# A three-helix minibinder against a PadR family regulator

The target, a PadR family transcriptional regulator from Methanobrevibacter: MPEEKADKTIKYWGLLYEMIENFHKYGGLRIVILYELKDKPLNGVEISKQIEIHNKKLHEKKKQIYYTKHEKDLNDPFTRKVKSKPSPGSLYPKLKKMREEGLIVKLSNGKYQNTKLGNDKLHEVLETLQKKEVYFNENPLENTLADLDFAITKIENINEDELKNYEDDLLNLSKRLKKVAVNVYSQNIDEKK

The starting binder: SEEEEKAIQIKLFFEYGEQLIKAALDGDKKKANRTVRAAVRELAQHSPWSAARFLNFAEKVLQ

Here is the predicted structure of the unmutated complex.
């Protein structure tokens, strides 16, 4: 058992570092490029423009949600200009790497096009995330509990010297959570027969 | 910046990944499943690519 756990530890940490190393090298731009190429071939300038259009739409949506809850002011995070497209020094090396990986081809007219492999990869990613989003939304309480569990774990990993000034805050949060749990327990006892 | 956004995604990926590994080694399936749920939901706000990569990692760890 200790040897088996040690072997799994090495395997799992090795996988994590491999994923981070490849993540750092390529980032998330690969899937964005595949998405912009899904309907028709585009050249690098057109890809950059479509990425800009989508990033601006996302920024406006986040801003709209923020101002539903807050009055707009001069110091909020959404009054500043946001950069929204990849630089040529970022985009074109990525396109080259994606060609080498067989995800896209460059046509004779200079436009890029998704291969079948590229489209299959894009489709797989989007379908998987769509299914997970539906599944998670079927149980929003589990979403809340998952977020809380992660937050508690982060606090557990903070140095105690950094936490010493937050004792009252932590005790209050614990008391509030305990009150909720006690109320649920009382309801469950009442409903058992 | 793009570099700052990538650094945030890498930090989140590492933090969730570490918690998943620990839950898996402890045999704590409930915590493992909650870690994946929180990770996918938060990473997807930054990039569906990052969320999908975490799902792939989680499948290899939890299989």
């Amino acid at each position: 058992m200790p040897e088996e756990k040690a072997d799994k530890t090495i395997k799992y940490w090795g996988l994590l570092y491999e994923m981070i190393e490849n993540f750092h090298k390529y980032g998330g731009l690969r899937i964005v490029i595949l998405y912009e190429l899904k309907d028709k071939p585009l050249n690098g300038v057109e890809i950059s423009k479509q990425i800009e259009i989508h990033n601006k739409k996302l920024h406006e949506k986040k801003k709209q949600i923020y101002y539903t809850k807050h009055e707009k002011d001069l110091n909020d995070p959404f009054t500043r200009k946001v950069k929204s497209k990849p630089s040529p020094g970022s985009l074109y090396p990525k396109l080259k790497k994606m060609r080498e990986e067989g995800l896209i081809v460059k046509l004779s007219n200079g436009k890029y096009q998704n291969t079948k492999l590229g489209n299959d990869k894009l489709h797989e990613v989007l379908e998987t995330l769509q299914k997970k989003e539906v599944y998670f939304n079927e149980n929003p309480l589990e979403n809340t509990l998952a977020d809380l569990d992660f937050a508690i774990t982060k606090i557990e990993n903070i140095n105690e010297d950094e936490l010493k000034n937050y004792e009252d805050d932590l005790l209050n949060l614990s008391k509030r959570l305990k009150k909720v749990a006690v109320n649920v327990y009382s309801q469950n006892i009442d409903e058992k027969k | 910046s793009e570099e700052e956004e990538k650094a945030i995604q890498i930090k989140l990926f590492f933090e969730y990944g570490e918690q998943l590994i620990k839950a898996a080694l402890d045999g704590d399936k409930k915590k493992a499943n909650r870690t994946v749920r929180a990770a996918v939901r938060e990473l997807a706000q930054h990039s569906p690519w990052s969320a999908a990569r975490f799902l792939n990692f989680a499948e290899k760890v939890l299989q």

The site was largely helical. Binder helix 1 lay along an aromatic and aliphatic stretch of the target, from Tyr12 to His24. Helix 2 faced the target's acidic Glu142, Asp147 and Asp149, while helix 3 ran past its Met19, Phe23, Ile31 and Val125.

Every structure, and every gain, loss or tie reported here, was computed rather than measured. Each trial was built on the best design so far, called the baseline. Substitutions always refer to the binder.

## Helices 1 and 3

In trial 1, adopting p.Lys6Met and p.Pro48Ile was predicted to leave the target held much more weakly. Binder Lys6 had rested on target His24, and Pro48 on target Leu129. The variant could not be placed reliably, so no new contacts explained the loss.

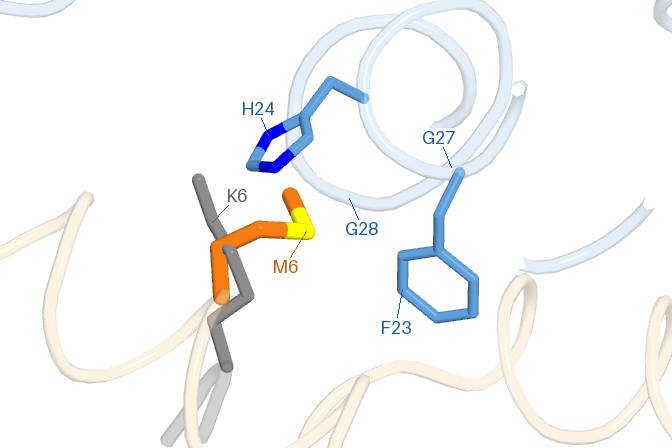
The p.Lys6Met substitution near target Phe23 and His24, with the old side chain gray, the new one orange and target residues blue. In every panel, a dashed line is a polar contact in that particular model; the description keeps to bonds found in a majority of the models.

Compared with the baseline, p.Leu55Trp and p.Val61Phe produced looser modelled binding in trial 2. The tryptophan kept target Lys132 and added Thr128, Tyr135 and Phe136. Position 61 still touched target Tyr12 but lost a backbone hydrogen bond to it. Larger side chains and extra contacts did not guarantee a better fit.

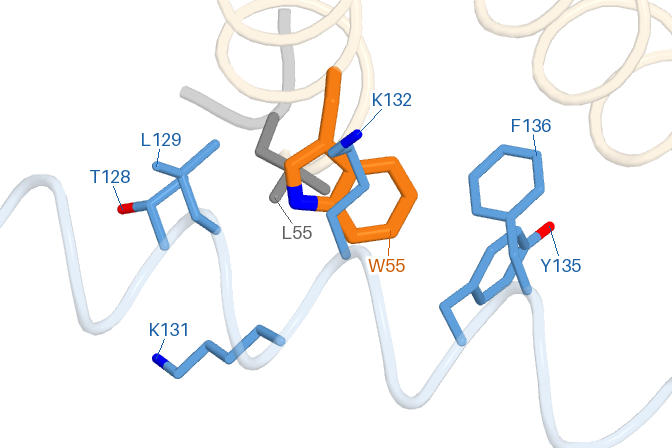
The p.Leu55Trp substitution with target Thr128, Lys132, Tyr135 and Phe136.

## Helix 2 and the binder's amino terminus

Trial 3 changed the binder by p.Glu2Ser and p.Ala38Leu, and a large predicted impairment followed. Binder Glu2 had hydrogen-bonded to target Ser90, and Ala38 had sat against target Ala146. Leucine may have crowded that close approach, but without a dependable pose this remained conjecture.

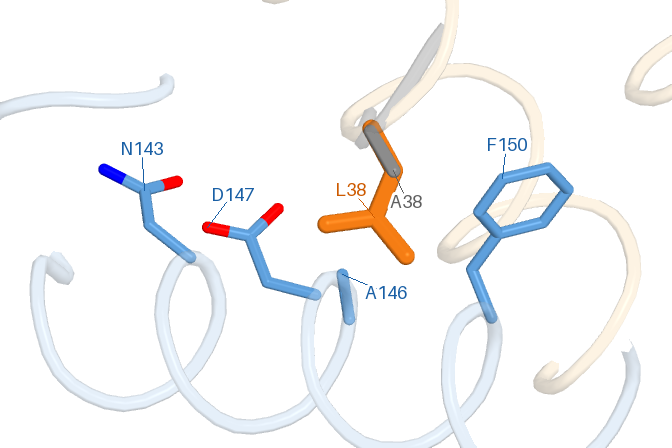
The p.Ala38Leu variant overlaid on the baseline pose, near target Ala146, Asp147 and Phe150.

The forecast for trial 4 was that p.Glu2Lys and p.Arg34Trp weakened binding. Binder Lys2 only grazed target Ser90, the glutamate's hydrogen-bond partner. Trp34 kept the packing on target Leu145 and Ala146, but traded a salt bridge with Glu142 for a hydrogen bond. Either change could have been responsible.

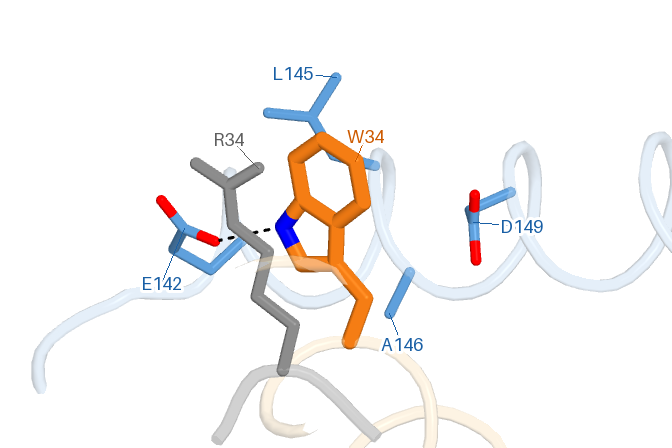
The p.Arg34Trp substitution with target Glu142, Leu145, Ala146 and Asp149.

With p.Gln9Leu and p.Ala38Arg engineered in for trial 5, the binder was expected to be a looser partner. Position 9 stayed on target Phe23. Binder Arg38 gained a salt bridge to target Asp147, but both it and neighboring Arg37 came away from target Ala146. This again suggested limited room at position 38.

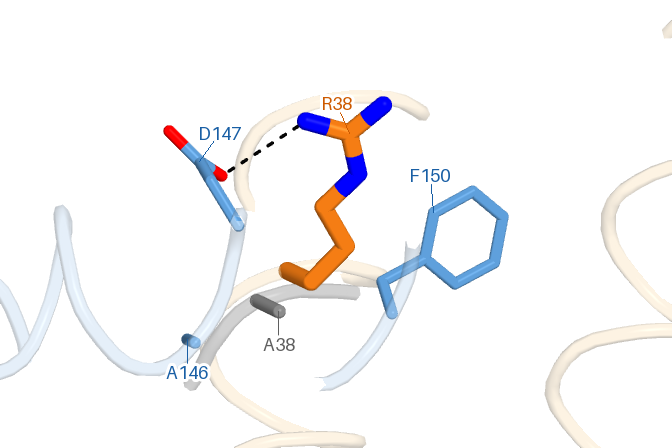
The p.Ala38Arg substitution with target Ala146, Asp147 and Phe150.

## The surface around target Met19 and Phe23

Adopting p.Lys6Arg and p.Ala51Pro in trial 6 gave a far weaker predicted hold. Binder Lys6 had contacted target His24, whereas Ala51 had scarcely reached target Leu129. No trustworthy pose emerged. Proline lacks the amide hydrogen used in helical hydrogen bonding, so it may have distorted helix 3.

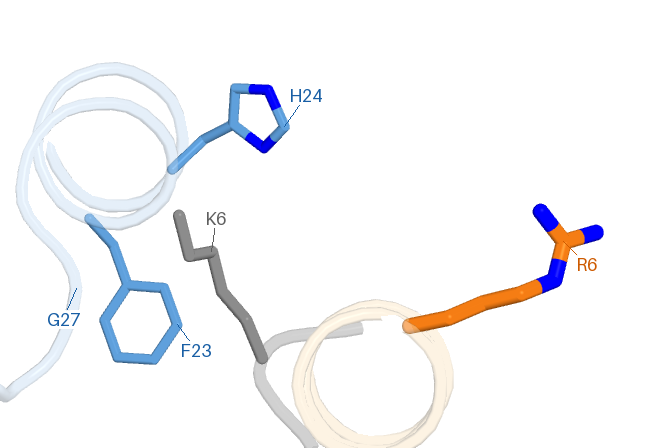
The p.Lys6Arg variant overlaid on the baseline pose, near target Phe23, His24 and Gly27.

In trial 7, p.Phe14Tyr and p.Arg53Phe produced much tighter modelled binding than the baseline. Binder Arg53 had touched target Phe23 and hydrogen-bonded to the Met19 backbone. Phe53 gave up that bond but settled among target Asn22, Phe23, Tyr26, Gly27 and Val125. Tyr14 kept its predecessor's contacts except target Trp13. Burying a ring in place of a charge in this largely nonpolar patch was the likelier cause, although it was not tested alone. Both substitutions were carried forward.

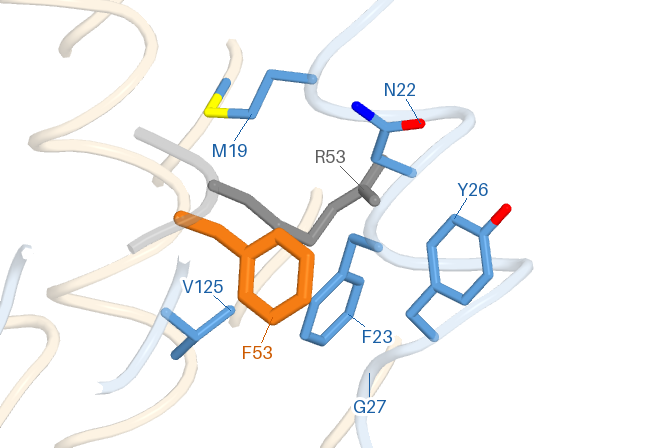
The p.Arg53Phe substitution among target Met19, Asn22, Phe23, Tyr26, Gly27 and Val125.

Trial 8 introduced p.Phe53Leu and p.Lys60Glu, and the computed result was impaired binding. Binder Leu53 touched target Met19 but no longer reached Tyr26, Gly27 or Val125. Glu60 stayed on target Leu15 while bringing negative charge near Glu18. Poorer filling and repulsion were both plausible.

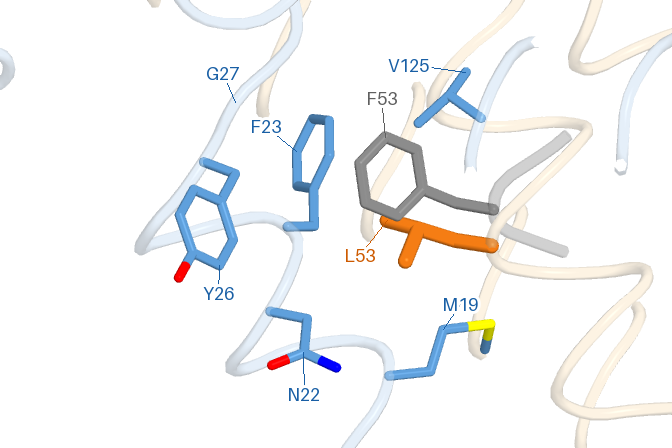
The p.Phe53Leu substitution with target Met19, Asn22, Phe23 and Tyr26.

For trial 9, the estimate was that p.Arg34Glu and p.Phe57Leu weakened binding. Binder Leu57 kept the same target partners, Leu15, Leu16 and Met19. Arg34 had been bridging target Glu142 and Asp149, whereas Glu34 made no lasting contact, as one might expect of an acid facing acids.

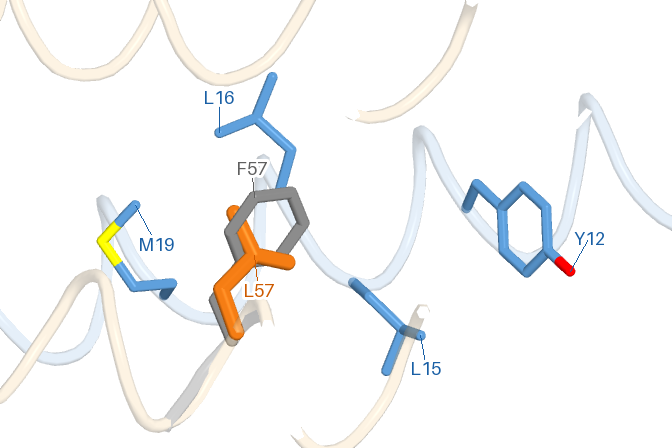
The p.Phe57Leu substitution with target Leu15, Leu16 and Met19.

## The acidic face and the hollow beside target Ile31

When p.Arg41Lys and p.Pro48Ile were built in for trial 10, the binder remained an essentially unchanged partner in the prediction. Binder Lys41 preserved the salt bridge to target Asp147 but lost contact with Asn143. Ile48 packed against target Leu129 and Phe136, where proline had only brushed Leu129. The pair was tolerated but not kept.

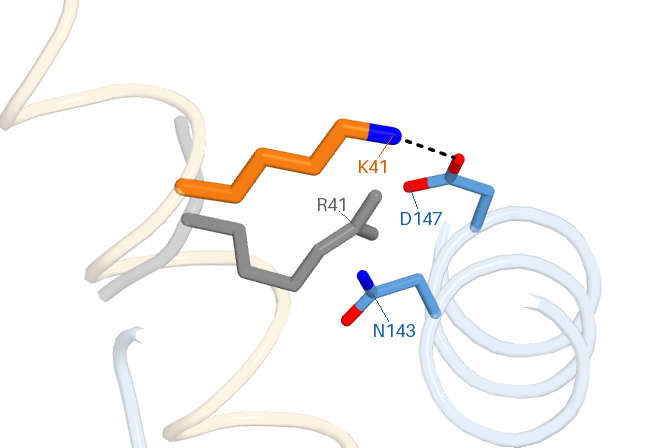
The p.Arg41Lys substitution with target Asn143 and Asp147.

With p.Arg37Lys and p.Ala52Asp adopted in trial 11, the target was expected to be held far more weakly. Binder Lys37 formed a salt bridge to target Glu142, but lost arginine's hydrogen bond to Asn143 and its packing on Tyr135 and Ala146. Asp52 put a charge against nonpolar target Leu129, where alanine had been. Both changes could have been costly.

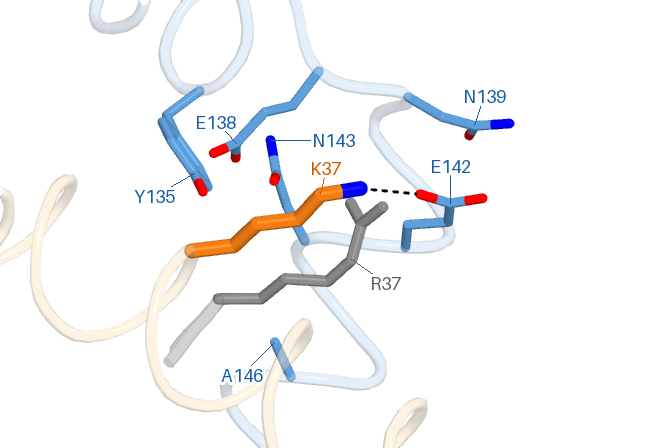
The p.Arg37Lys substitution with target Tyr135, Glu142, Asn143 and Ala146.

Relative to the baseline, p.Ile21Met and p.Trp49Met produced much looser predicted binding in trial 12. Binder Trp49 had spanned target Ile31, Tyr35, Leu122, Val125, Leu126 and Leu129, but methionine reached only Ile31 and Leu126. Met21 also lost target Leu16. A slender chain probably could not fill the hollow that the broad indole ring had occupied.

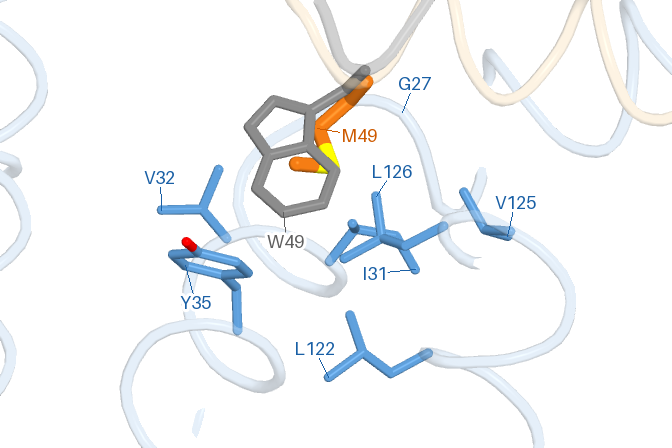
The p.Trp49Met substitution with target Ile31, Tyr35, Leu122, Val125 and Leu126.

## The rim of the interface

In trial 13 the binder received p.Lys6Met and p.Gln9Glu, and predicted binding was enhanced. Both positions stayed on target Phe23, and Met6 added Gly28. An uncharged chain may have suited that ring better, although Met6 had also been part of the large loss in trial 1, with a different companion and baseline. Both substitutions entered the baseline.

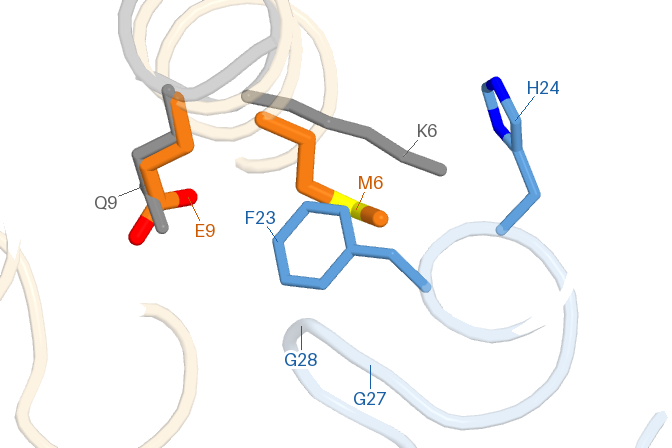
The p.Lys6Met and p.Gln9Glu substitutions with target Phe23, His24, Gly27 and Gly28.

The forecast for trial 14 was that p.Leu55Gln and p.Glu59Lys strengthened binding. Binder position 55 moved from target Lys132 and Tyr135 to Thr128 and Val134. Position 59 exchanged a salt bridge with target Lys131 for a like-charge encounter, so the contacts did not readily explain the gain. Both were retained.

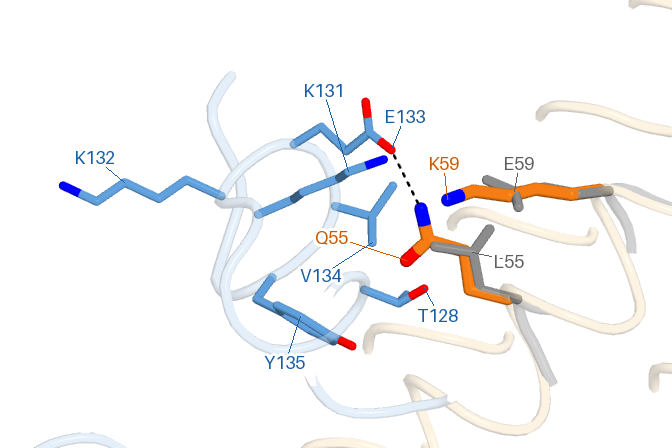
The p.Leu55Gln and p.Glu59Lys substitutions with target Thr128, Lys131, Lys132 and Val134.

Engineering in p.Phe13Leu and p.Arg34Leu for trial 15 left an about equally tight partner in the model. Binder Leu13 still covered target Met19, Ile20 and Phe23. Leu34 kept only target Ala146 and lost both salt bridges, suggesting that these were dispensable here. The baseline stood.

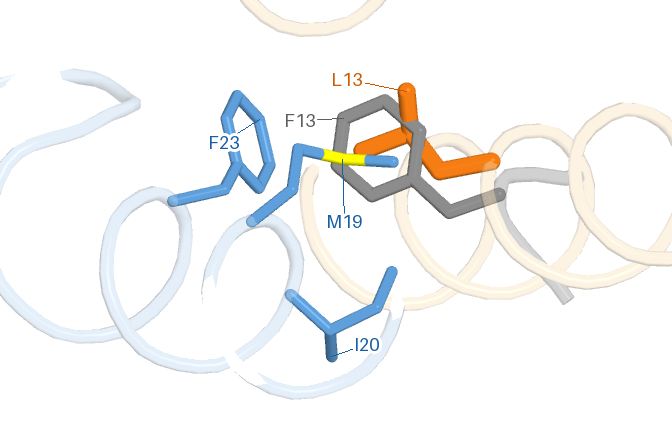
The p.Phe13Leu substitution with target Met19, Ile20 and Phe23.

On adopting p.Tyr14Glu and p.Tyr16Phe in trial 16, the target was predicted to be held about as tightly as before. Binder Glu14 lost target Tyr17 and hardly met Ile20, while Phe16 stayed on target Phe150. Neither the ring at 14 nor the hydroxyl at 16 seemed essential, which pointed further toward Phe53 as the source of the gain in trial 7. Neither substitution was kept.

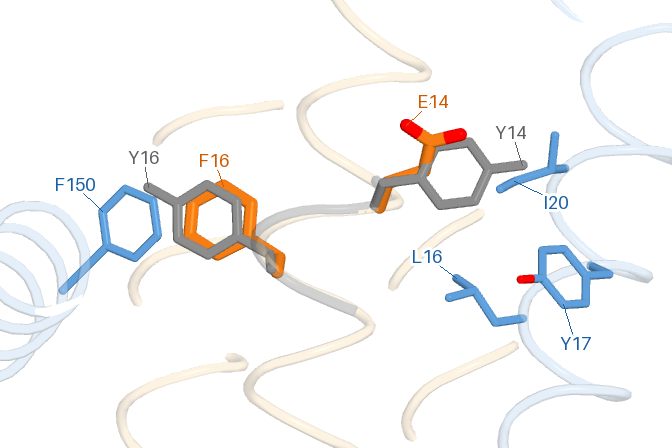
The p.Tyr14Glu and p.Tyr16Phe substitutions with target Tyr17, Ile20 and Phe150.

## The target-facing side of helix 3

Against the baseline, p.Phe53Leu and p.Gln55Lys produced far looser computed binding in trial 17. Binder Leu53 lost target Asn22, Tyr26 and Gly27, and Lys55 kept target Thr128 but lost Val134. As in trial 8, leucine appeared too small to cover the patch, though again it was not the only change.

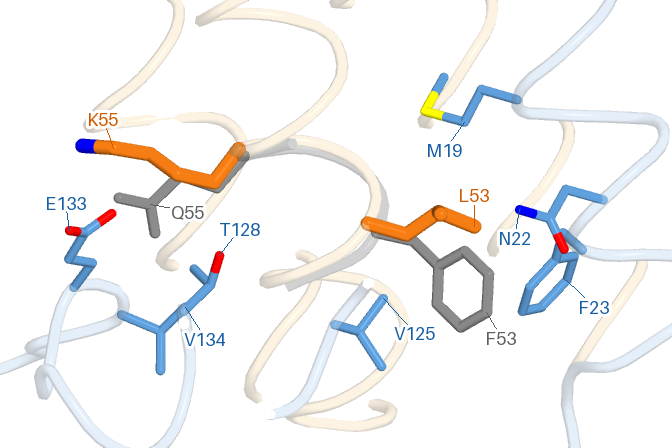
The p.Phe53Leu and p.Gln55Lys substitutions with target Met19, Phe23, Val125 and Thr128.

Trial 18 altered the binder by p.Arg37Asn and p.Trp49Leu, and a large predicted impairment followed. Binder Asn37 kept the hydrogen bond to target Asn143 and the contact with Ala146, but lost Glu142. Leu49 touched only target Gly27 and Ile31, vacating most of the tryptophan's hollow and echoing trial 12.

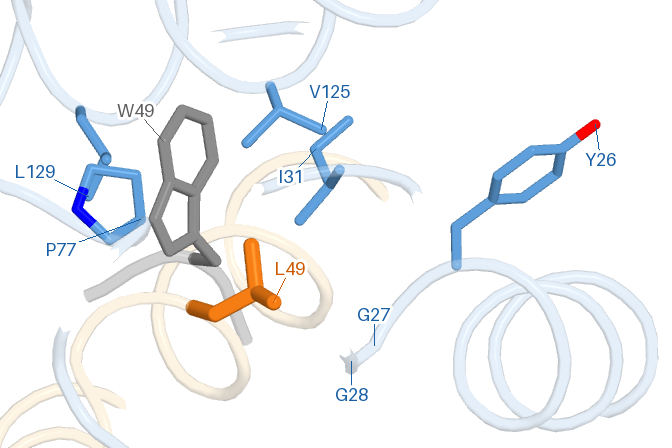
The p.Trp49Leu substitution with target Gly27, Ile31, Val125 and Leu129.

## The whole interface

The best design came from trial 14 and carried p.Lys6Met, p.Gln9Glu, p.Phe14Tyr, p.Arg53Phe, p.Leu55Gln and p.Glu59Lys. It had a confidently modelled interface and was predicted to bind far better than the start.

Its sequence: SEEEEMAIEIKLFYEYGEQLIKAALDGDKKKANRTVRAAVRELAQHSPWSAAFFQNFAKKVLQ

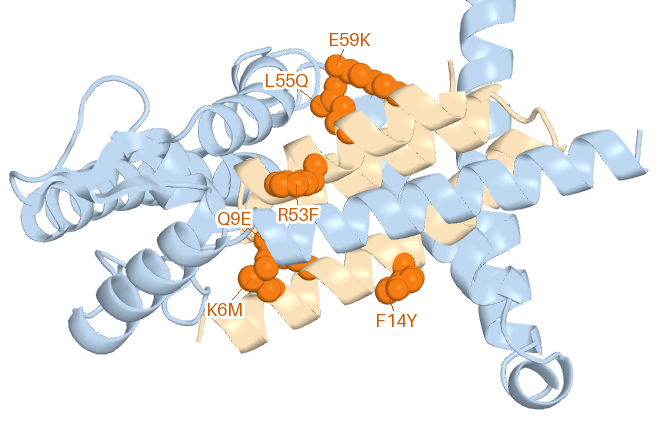
The final complex, with the target pale blue, the binder pale orange and side chains that differ from the start shown as orange spheres.

Since substitutions came in pairs, preferences at single positions remained inferences. Above all, the predictions favored two large aromatics on binder helix 3: Trp49 in the hollow lined by target Ile31, Tyr35 and Leu122, and Phe53 against target Phe23, Tyr26 and Val125. On helix 1 they favored Met6 with Glu9 beside target Phe23, and nonpolar side chains at 13 and 21 along the target's first helix. On helix 2 they favored Arg37, a small residue at 38 and a positive charge at 41 facing target Asp147. Gln55 with Lys59 suited the rim, while positions 14 and 16 allowed some variation.

Designs fared worse in the predictions when they carried smaller side chains at binder positions 37, 49 or 53, bulk at 38, proline at 51, or an acid at 34, 52 or 60.